Substitutions in a minibinder against a Saccharospirillum polyketide cyclase

The site on this polyketide cyclase, from an unclassified Saccharospirillum, posed a problem of shape and solvation. It combined flexible methionines and aromatic rings, spread over strands and helices, with scattered charges. A binder had to cover the nonpolar surface without stranding polar groups away from water. All structures and binding effects described here were computed, not measured.

Target sequence: MKYSVHVDIKRPRDEVVELFDNPDHLPTWQPDLIELEPIAGIPGQPDSQVRLVYRMGKREMEMIETVLERHLPERIAMRFETSGMSNQMVNRFEDLGGSTRWHADNEFIGTGWMKLMTWFLPGAFRKESLKTMRRFKKFVESRSPDER

Starting binder sequence: DEERERILRRPRRKFKRIKRRVLKNPDLLDEALENLEEMTPEEFEEGPGEEVFRILRRIRRRTRDEGESLEDVLDDEAEMAEEALRRALILAGV

Predicted complex (target, then binder):
């Protein structure tokens, strides 16, 4: 299943990308992230891998992020993988002159019940992506220039 | 979180209704498999039919060939579906 979402952020692209590209900020706009561990390569560079652990109720969900391509400030592509499913994501940053349009292009790959859920509940996936993107928008737009 | 739990409420209710119907009339499982076997290859692969077919065959195998309770097998499938949705939503929100 493929889908694209976007948000508009009222900050210049270089500022948005600098904040996006800094993993120290991830817990601020992704409160369910409980662990981030670099495991291969140079962090943020192509072929680097990071182990991520997210809270899932009283349980945890582990995934591996692999950076596929890095062409910032225009785009960065990565793949998130866990047992039985993956999301391949391209993040694109469109310069609107003083503001930025952040696009996330997602491709979900999986089998069984996961594949059925993409057929019956596609709106839920889009809503989850947008929820995270709006948190980042709020984080970026609430900062003063000196807090970067 | 609370929003993810809210998203799960409707699928849970729907699965409970399907479970009750299948328990009252187990022939519904065989009828569904027959309907899926009658689909053209294009219809089967373009839609959700292949995945539905694999799940229904797994239910039939576990009940008929392995002797498990139909209710227990249906409960296991509901748990698998719910877990898959939870994990997929986290993966969407990264």
């Amino acid at each position: 299943m493929k889908y694209s979402v976007h948000v508009d952020i009222k900050r210049p692209r270089d500022e948005v990308v600098e904040l996006f590209d800094n993993p120290d900020h991830l817990p601020t706009w992704q409160p369910d992230l409980i662990e981030l561990e670099p495991i291969a390569g140079i962090p943020g560079q192509p072929d680097s891998q990071v182990r991520l652990v997210y809270r899932m109720g009283k349980r945890e969900m582990e995934m591996i992020e692999t950076v596929l391509e890095r062409h910032l400030p225009e785009r960065i592509a990565m793949r998130f993988e866990t047992s039985g499913m993956s999301n391949q994501m391209v993040n694109r940053f469109e310069d609107l002159g003083g503001s930025t349009r952040w696009h996330a292009d997602n491709e979900f790959i999986g089998t069984g019940w996961m594949k059925l859920m993409t057929w019956f509940l596609p709106g839920a996936f889009r809503k989850e992506s947008l929820k995270t993107m709006r948190r980042f928008k709020k984080f970026v737009e609430s900062r003063s220039p000196d807090e970067r | 979180d609370e929003e993810r739990e809210r998203i799960l409420r409707r699928p849970r209710r729907k699965f409970k209704r399907i479970k009750r119907r299948v328990l009252k009339n187990p022939d519904l499982l065989d009828e569904a498999l027959e309907n899926l076997e009658e689909m053209t290859p294009e219809e089967f692969e373009e839609g959700p039919g292949e995945e539905v077919f694999r799940i229904l065959r797994r239910i039939r195998r576990r009940t008929r060939d392995e002797g498990e309770s139909l209710e227990d097998v249906l409960d296991d499938e509901a748990e698998m579906a719910e877990e898959a949705l939870r994990r997929a939503l986290i993966l969407a929100g990264v």

The starting minibinder had four helices, and the last made most of the contacts. Every substitution below was in the binder. Each variant was built on the running best, initially the starting design, and compared with it.

Variant 1. Logged R4->D + G47->P + E51->R + V94->E. R4 had formed salt bridges with target D32 and E128, G47 had grazed target W119, and E51 had rested on target K115 and L116. The terminal V94 had sat against target Y54, M63 and F80. Predicted affinity for the target: greatly worsened. No reliable bound arrangement emerged. Two charge reversals, a helical proline and a carboxylate in a nonpolar pocket were all plausible causes.

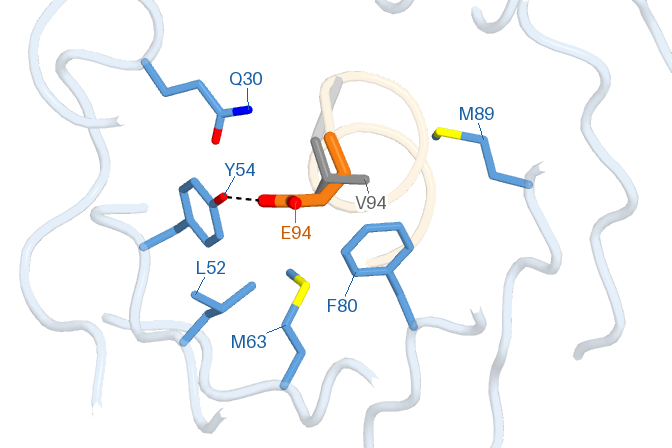
V94->E near target Y54, M63 and F80, with the old side chain gray, the new one orange and target residues blue. Only one of the repeated predictions is pictured each time, with dashes for its possible hydrogen bonds; the text follows the consensus of the predictions, so the two can differ.

Variant 2. The substitutions were P11->F + E45->F + D65->R + A84->S. P11, in helix 1, had brushed target L121, and A84, in helix 4, had touched target W113; E45 and D65 had no lasting target contacts. Affinity was estimated to be higher than that of the running best, and all four were carried forward. F11 reached target M117 and S84 stayed on W113, while F45 and R65 remained uninvolved. Replacing proline may have steadied helix 1 while adding nonpolar contact, though no substitution was isolated.

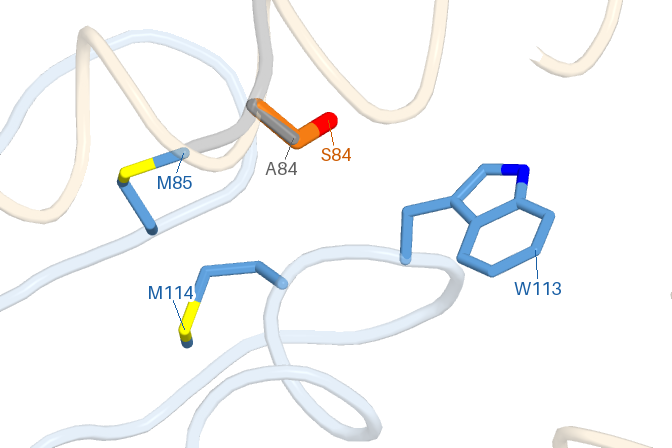
A84->S beside target M85, W113 and M114.

Variant 3. Flagging E3->R + R87->L + I90->V + V94->F. E3 had skimmed target K127. R87 had lain along target M56, M61 and M85, hydrogen bonding to T82 and the S83 backbone. I90 and V94 had shared target Y54. The prediction: probably looser than the running best. R3 brought a positive charge near K127, L87 lost M56 and the hydrogen bonds, and V90 lost Y54. F94 added target L52 but lost the backbone hydrogen bond to target Q30. Thinner coverage of the strands may have contributed.

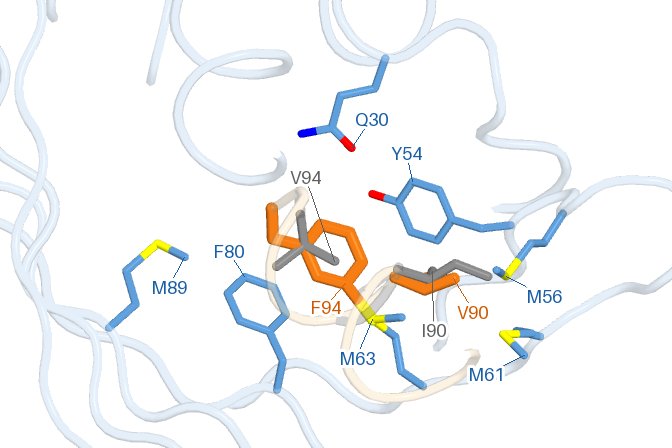
V94->F and I90->V near target Y54, M56, M61, M63 and F80.

Variant 4. P48->Y + I55->A altered helix 3, where P48 had met target W119 and I55 had covered target W113 and L116. Introducing them gave a large decline in predicted binding. Y48 kept W119 and added target K115, but A55 made no lasting contact. Alanine was probably too short to replace isoleucine, although the bulk of tyrosine could also have mattered.

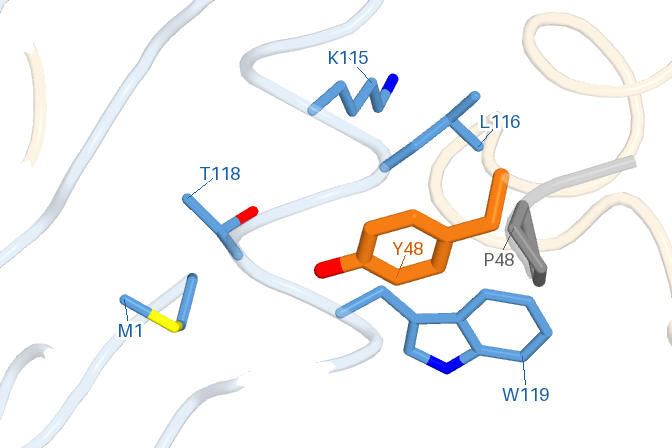
P48->Y beside target K115, L116 and W119.

Variant 5. Logged I55->Y + R86->I + A88->D + L91->I. I55 had touched target W113 and L116, R86 target M56, and A88 target M114 and F125. L91 had nestled among target M63, F80, M85, N87 and F108. Computed affinity: sharply worsened. Y55 lost L116, I86 kept M56, and I91 lost M63, F80 and the backbone hydrogen bond to N87. D88 placed a charge against nonpolar side chains, probably at a heavy cost in desolvation.

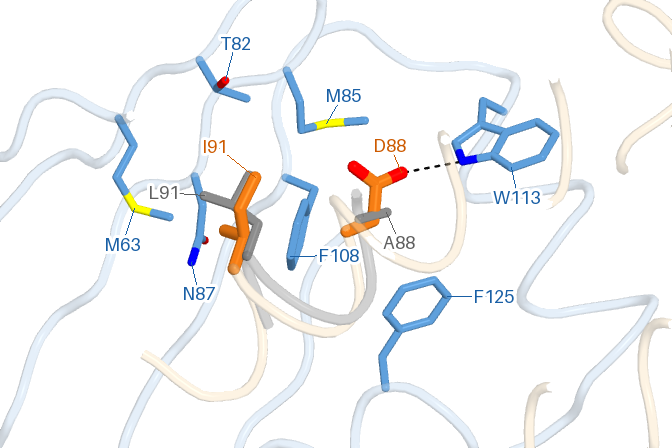
L91->I and A88->D among target M63, M85, N87, F108 and F125.

Variant 6. Next came F11->A + F15->W + R58->K + R87->L. F11 had touched target M117, F15 and marginally R58 had met target W113, and R87 had spanned target M56, M61 and M85. Affinity was estimated to be lower than that of the running best. W15 kept W113, but A11 and K58 had no lasting partners. L87 again lost M56 and arginine's hydrogen bonds. Leucine may have fitted poorly there, and removing the F11 ring may have added to the cost.

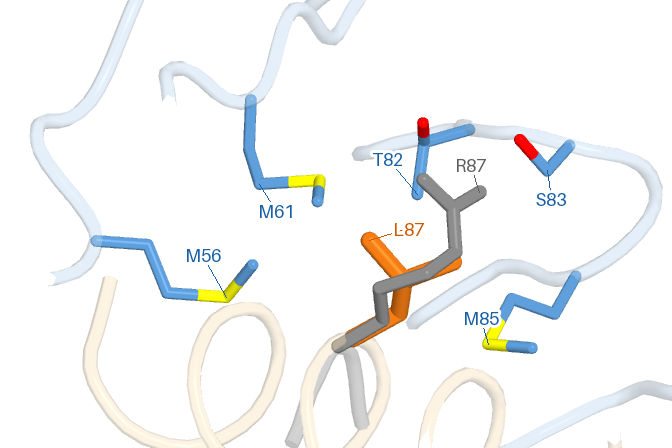
R87->L near target M56, M61, T82, S83 and M85.

Variant 7. Flagging R58->I + L85->F. R58 had only grazed target W113, while L85, in helix 4, had bridged target M117 and L121. The modelled complex was probably looser than the running best. I58 made no lasting contact, and F85 exchanged L121 for W113 while keeping M117. A rigid ring may have suited this space less well, but the contacts did not settle the cause.

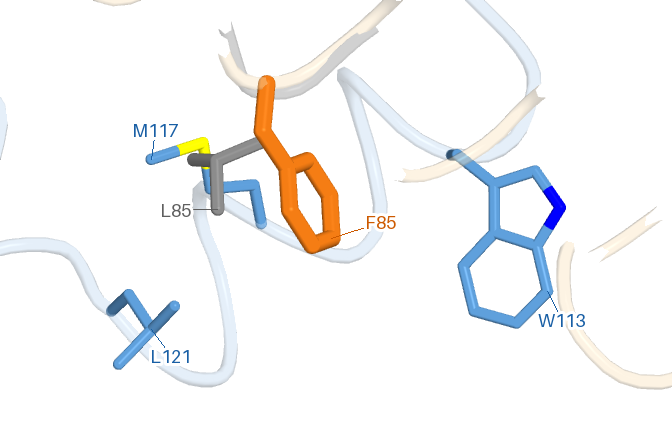
L85->F beside target W113, M117 and L121.

Variant 8. L85->Q + R87->V replaced the leucine on target M117 and L121 and the arginine hydrogen bonded to target T82 and S83. Introducing them brought an improvement in predicted binding, and both were carried forward. Q85 kept M117. V87 made no hydrogen bonds but, unlike leucine, retained target M56 alongside M61 and reached M114. Elsewhere, binder L28 and E31 met target L121, and V22 met target W113, while some helix 1 contacts disappeared. The pair apparently let the binder settle differently, with arginine's hydrogen bonds dispensable.

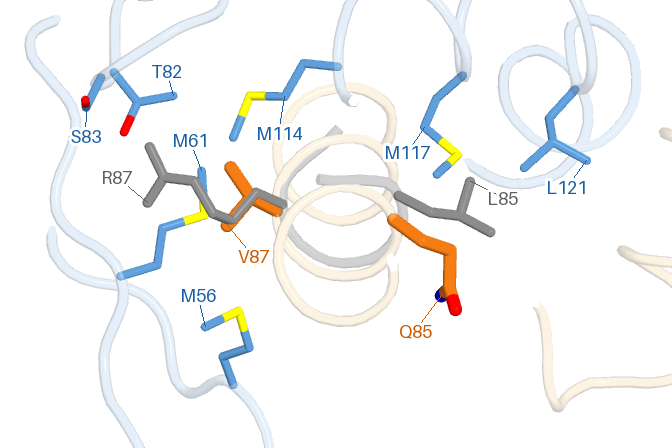
R87->V and L85->Q near target M56, M61, M114, M117 and L121.

Variant 9. Logged E51->I + I55->V + L91->I + V94->A. E51 had hydrogen bonded to the target G112 backbone, I55 had touched target W113, and L91 and V94 had shared target M63 and F80. Expected affinity: greatly worsened. I51 lost that hydrogen bond, V55 kept W113, and A94 kept its packing partners but lost the bond to target Q30. I91 again withdrew from M63 and F80, suggesting that branching close to the backbone suited this pocket poorly.

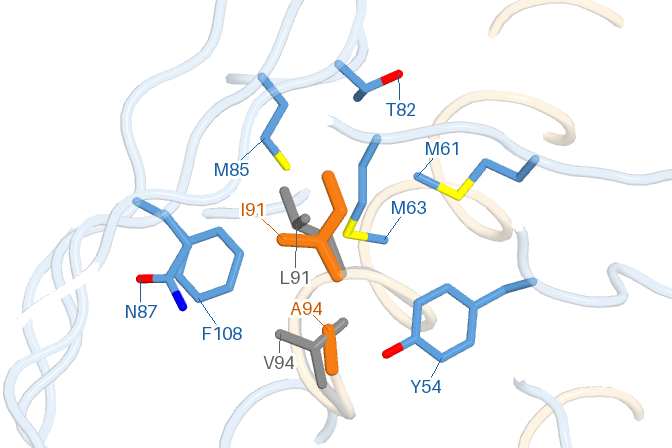
L91->I and V94->A among target Y54, M61, M63, M85 and F108.

Variant 10. This variant carried K19->A + G47->E + A92->L + V94->N. K19 had no lasting partner, and G47 had skimmed target K115 and W119. A92 had sat against target F108 and F125, and V94 against target Y54, M63 and F80. Affinity was estimated to be far lower than that of the running best. A19 stayed uninvolved, E47 formed a salt bridge with K115, L92 added target Y3 and N87, and N94 hydrogen bonded to Y54. Crowding by leucine or burial of the amide may have outweighed these additions.

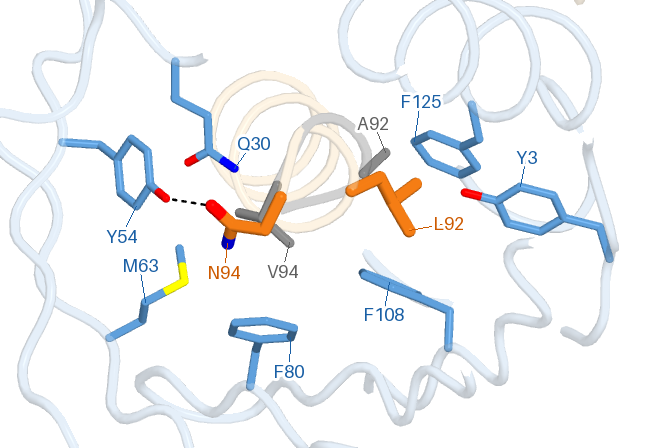
A92->L and V94->N near target Y3, Y54, F80, F108 and F125.

Variant 11. Flagging E51->M + E77->H. The glutamates had hydrogen bonded to the target G112 backbone and target W113, respectively. The prediction: probably much looser than the running best. H77 still bonded to W113, whereas M51 lay on target K115 and L116 without the G112 bond. Binder L28 and E31 also left target L121. Glutamate at position 51 may have helped hold the binder in register.

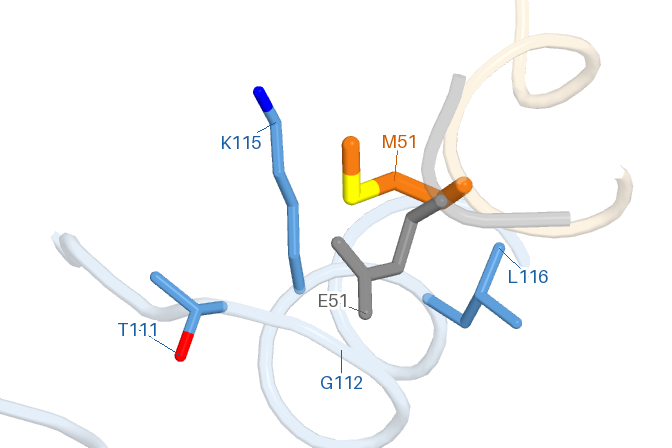
E51->M beside target G112, K115 and L116.

Variant 12. E31->D + E83->N + V87->E + L89->V changed helices 2 and 4. E31 had hydrogen bonded to the target G123 and A124 backbone, and E83 had paired with target R59. V87 had faced target M56, M61 and M114, and L89 target A124, F125 and E128. Introducing them produced a steep decline in predicted binding. D31 lost its hydrogen bonds, N83 reduced the salt bridge to a hydrogen bond, and V89 kept only E128. Shorter reach and the E87 charge among methionines were both likely costs.

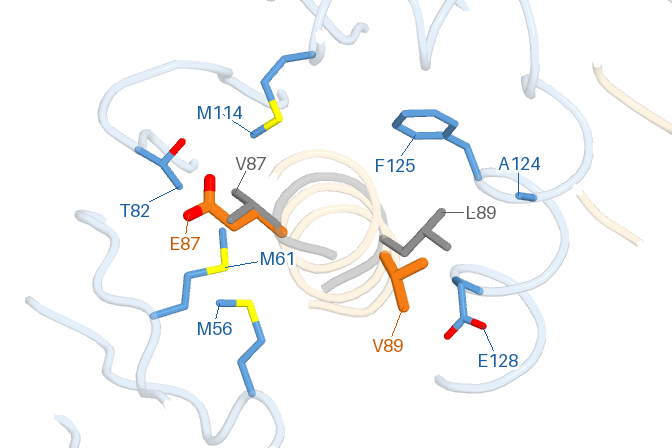
V87->E and L89->V near target M56, M61, M114, F125 and E128.

Variant 13. Logged E77->D + S84->N. E77 had hydrogen bonded to target W113, and S84 had fitted against W113 and target M114. Modelled affinity: greatly worsened. D77 touched W113 without the hydrogen bond, while N84 kept serine's partners. Aspartate may have been too short to bond, or asparagine too large for the space.

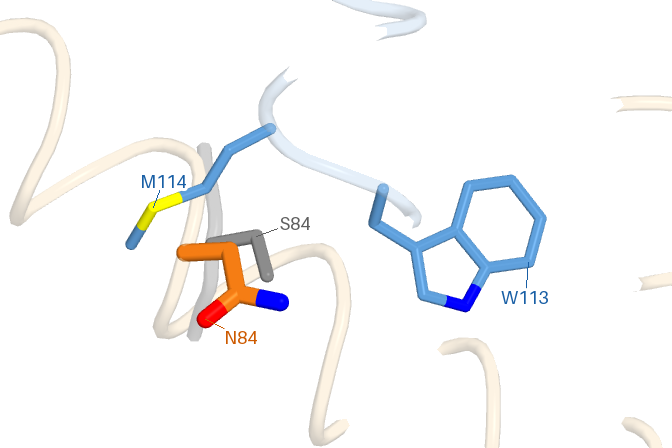
S84->N against target W113 and M114.

Variant 14. The substitutions were M39->I + R86->S + V87->T + A92->R. M39, in a loop, had touched target F120, R86 and V87 had shared target M56, and A92 had adjoined target F108 and F125. Affinity was estimated to be far lower than that of the running best. The complex could not be modelled with confidence. A long, charged arginine in alanine's place among aromatic rings was a likely obstacle, though not the only possible one.

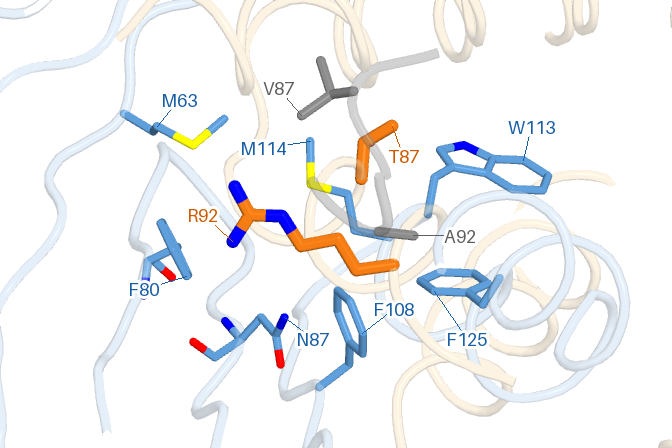
A92->R and V87->T, laid onto the earlier design's pose, near target N87, F108, M114 and F125.

Variant 15. Flagging F11->W + L28->N + E31->Y + I55->W. F11 by then had no lasting partner. L28 and E31 had covered target L121, with E31 also bonding to the nearby backbone, and I55 had touched target W113. The computed complex was probably much looser than the running best. W11 reached target F120, N28 and Y31 stayed on L121, and W55 kept W113. However, Y31 lacked the backbone hydrogen bonds, and binder V52 left target L116. The added bulk may have displaced the helices.

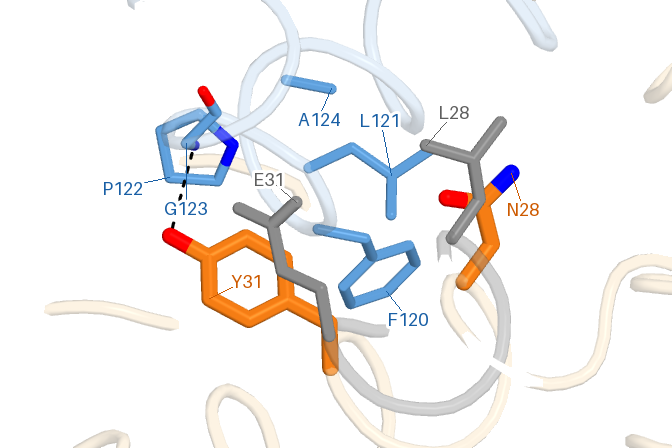
E31->Y and L28->N near target L121, G123 and A124.

Variant 16. E31->A + P48->F + E77->F + L89->I replaced the glutamates bonded to target G123, A124 and W113, the proline on target W119 and F120, and the leucine on target F125. Introducing them led to a large decline in predicted binding. No dependable binding geometry was found. Neither alanine nor phenylalanine could reproduce the glutamates' hydrogen bonds, which may have left the binder poorly anchored.

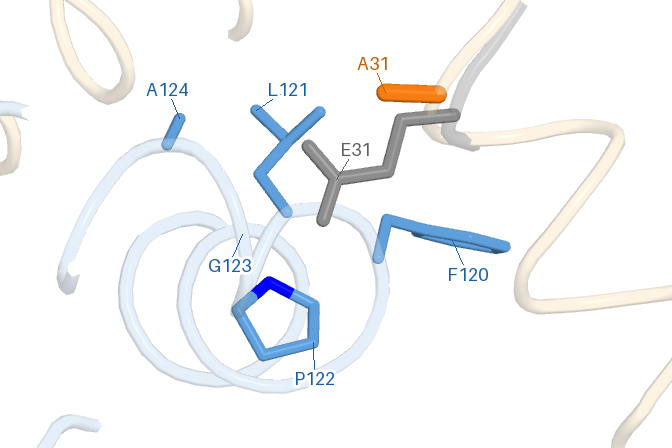
E31->A beside target L121, G123 and A124.

Variant 17. Logged E83->D + S84->F + V87->F + V94->L. E83 had paired with target R59, S84 and V87 had shared target M114, and V94 had occupied the target Y54, M63 and F80 pocket. Predicted affinity: sharply worsened. D83 and L94 preserved their predecessors' contacts, but F84 and F87 both lost M114. Two large rings a helical turn apart may have prevented helix 4 from seating closely.

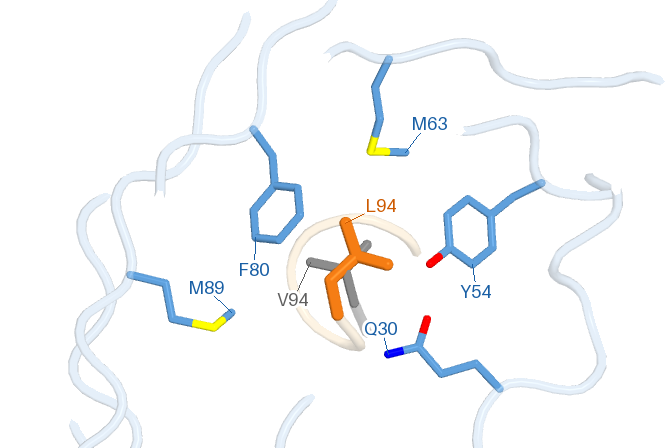
V94->L among target Q30, Y54, M63 and F80.

Variant 18. This variant carried K14->F + E38->G + V52->A + F53->L. Only V52 had made a lasting contact, with target L116. Affinity was estimated to be higher than that of the running best, and all four were carried forward. F14 met target W113, A52 only grazed L116, and G38 and L53 remained uninvolved. Binder F11 now lay against target W113, L116 and F120. The smaller side chains may have made room for helix 1's rings, although the contributions were not separated.

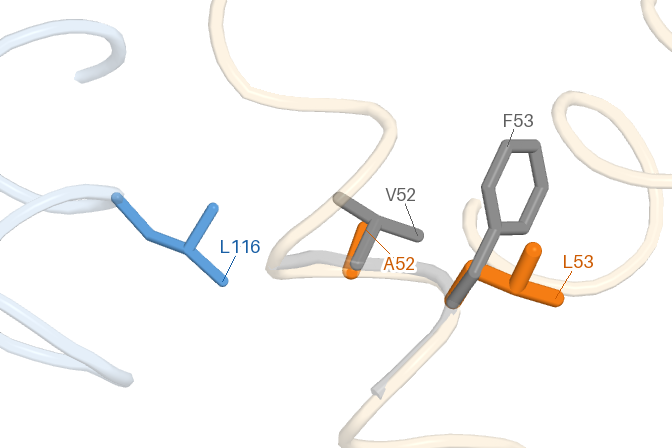
V52->A and F53->L, with target L116.

The best design overall was variant 18, which also retained the substitutions of variants 2 and 8. It was predicted to bind far better than the starting design, with a confidently modelled interface.

Final binder sequence: DEERERILRRFRRFFKRIKRRVLKNPDLLDEALENLEGMTPEEFFEGPGEEALRILRRIRRRTRREGESLEDVLDDEAEMAEESQRVALILAGV

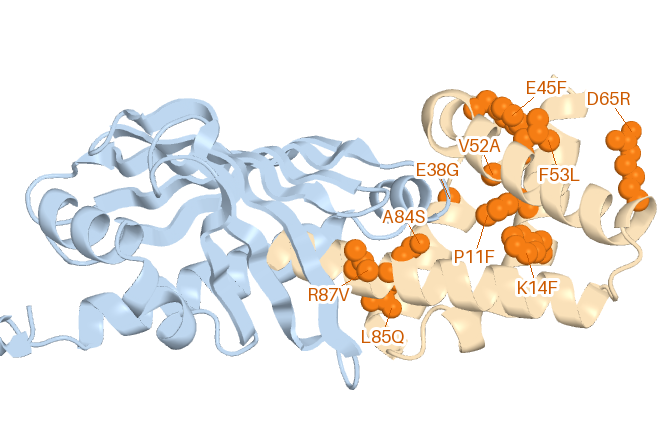
The whole final complex, with the target pale blue, the binder pale orange and side chains differing from the start shown as orange spheres.

For this target, the predictions favored a closely fitted, largely nonpolar end to helix 4. That meant valine at binder position 87 among the target methionines, alanines at 88 and 92 against target F125, and L89, I90, L91 and V94 covering the surrounding helix and strand surface. They also favored binder F11, F14, F15, I18 and I55 around target W113, with a small side chain at 84 and glutamine at 85. Glutamates supplied the main polar anchors: E31 to the target G123 and A124 backbone, E51 to G112, E77 to W113 and E83 to R59.

The predictions disfavored charges at 87, 88, 92 or 94 in the final fit, bulky groups at 84, 87 or 92, isoleucine at 91, and shortening or removing the anchoring glutamates. Every variant that replaced I55 or V94 also had weaker predicted binding. Because substitutions always came in groups, these preferences remained inferences about individual positions.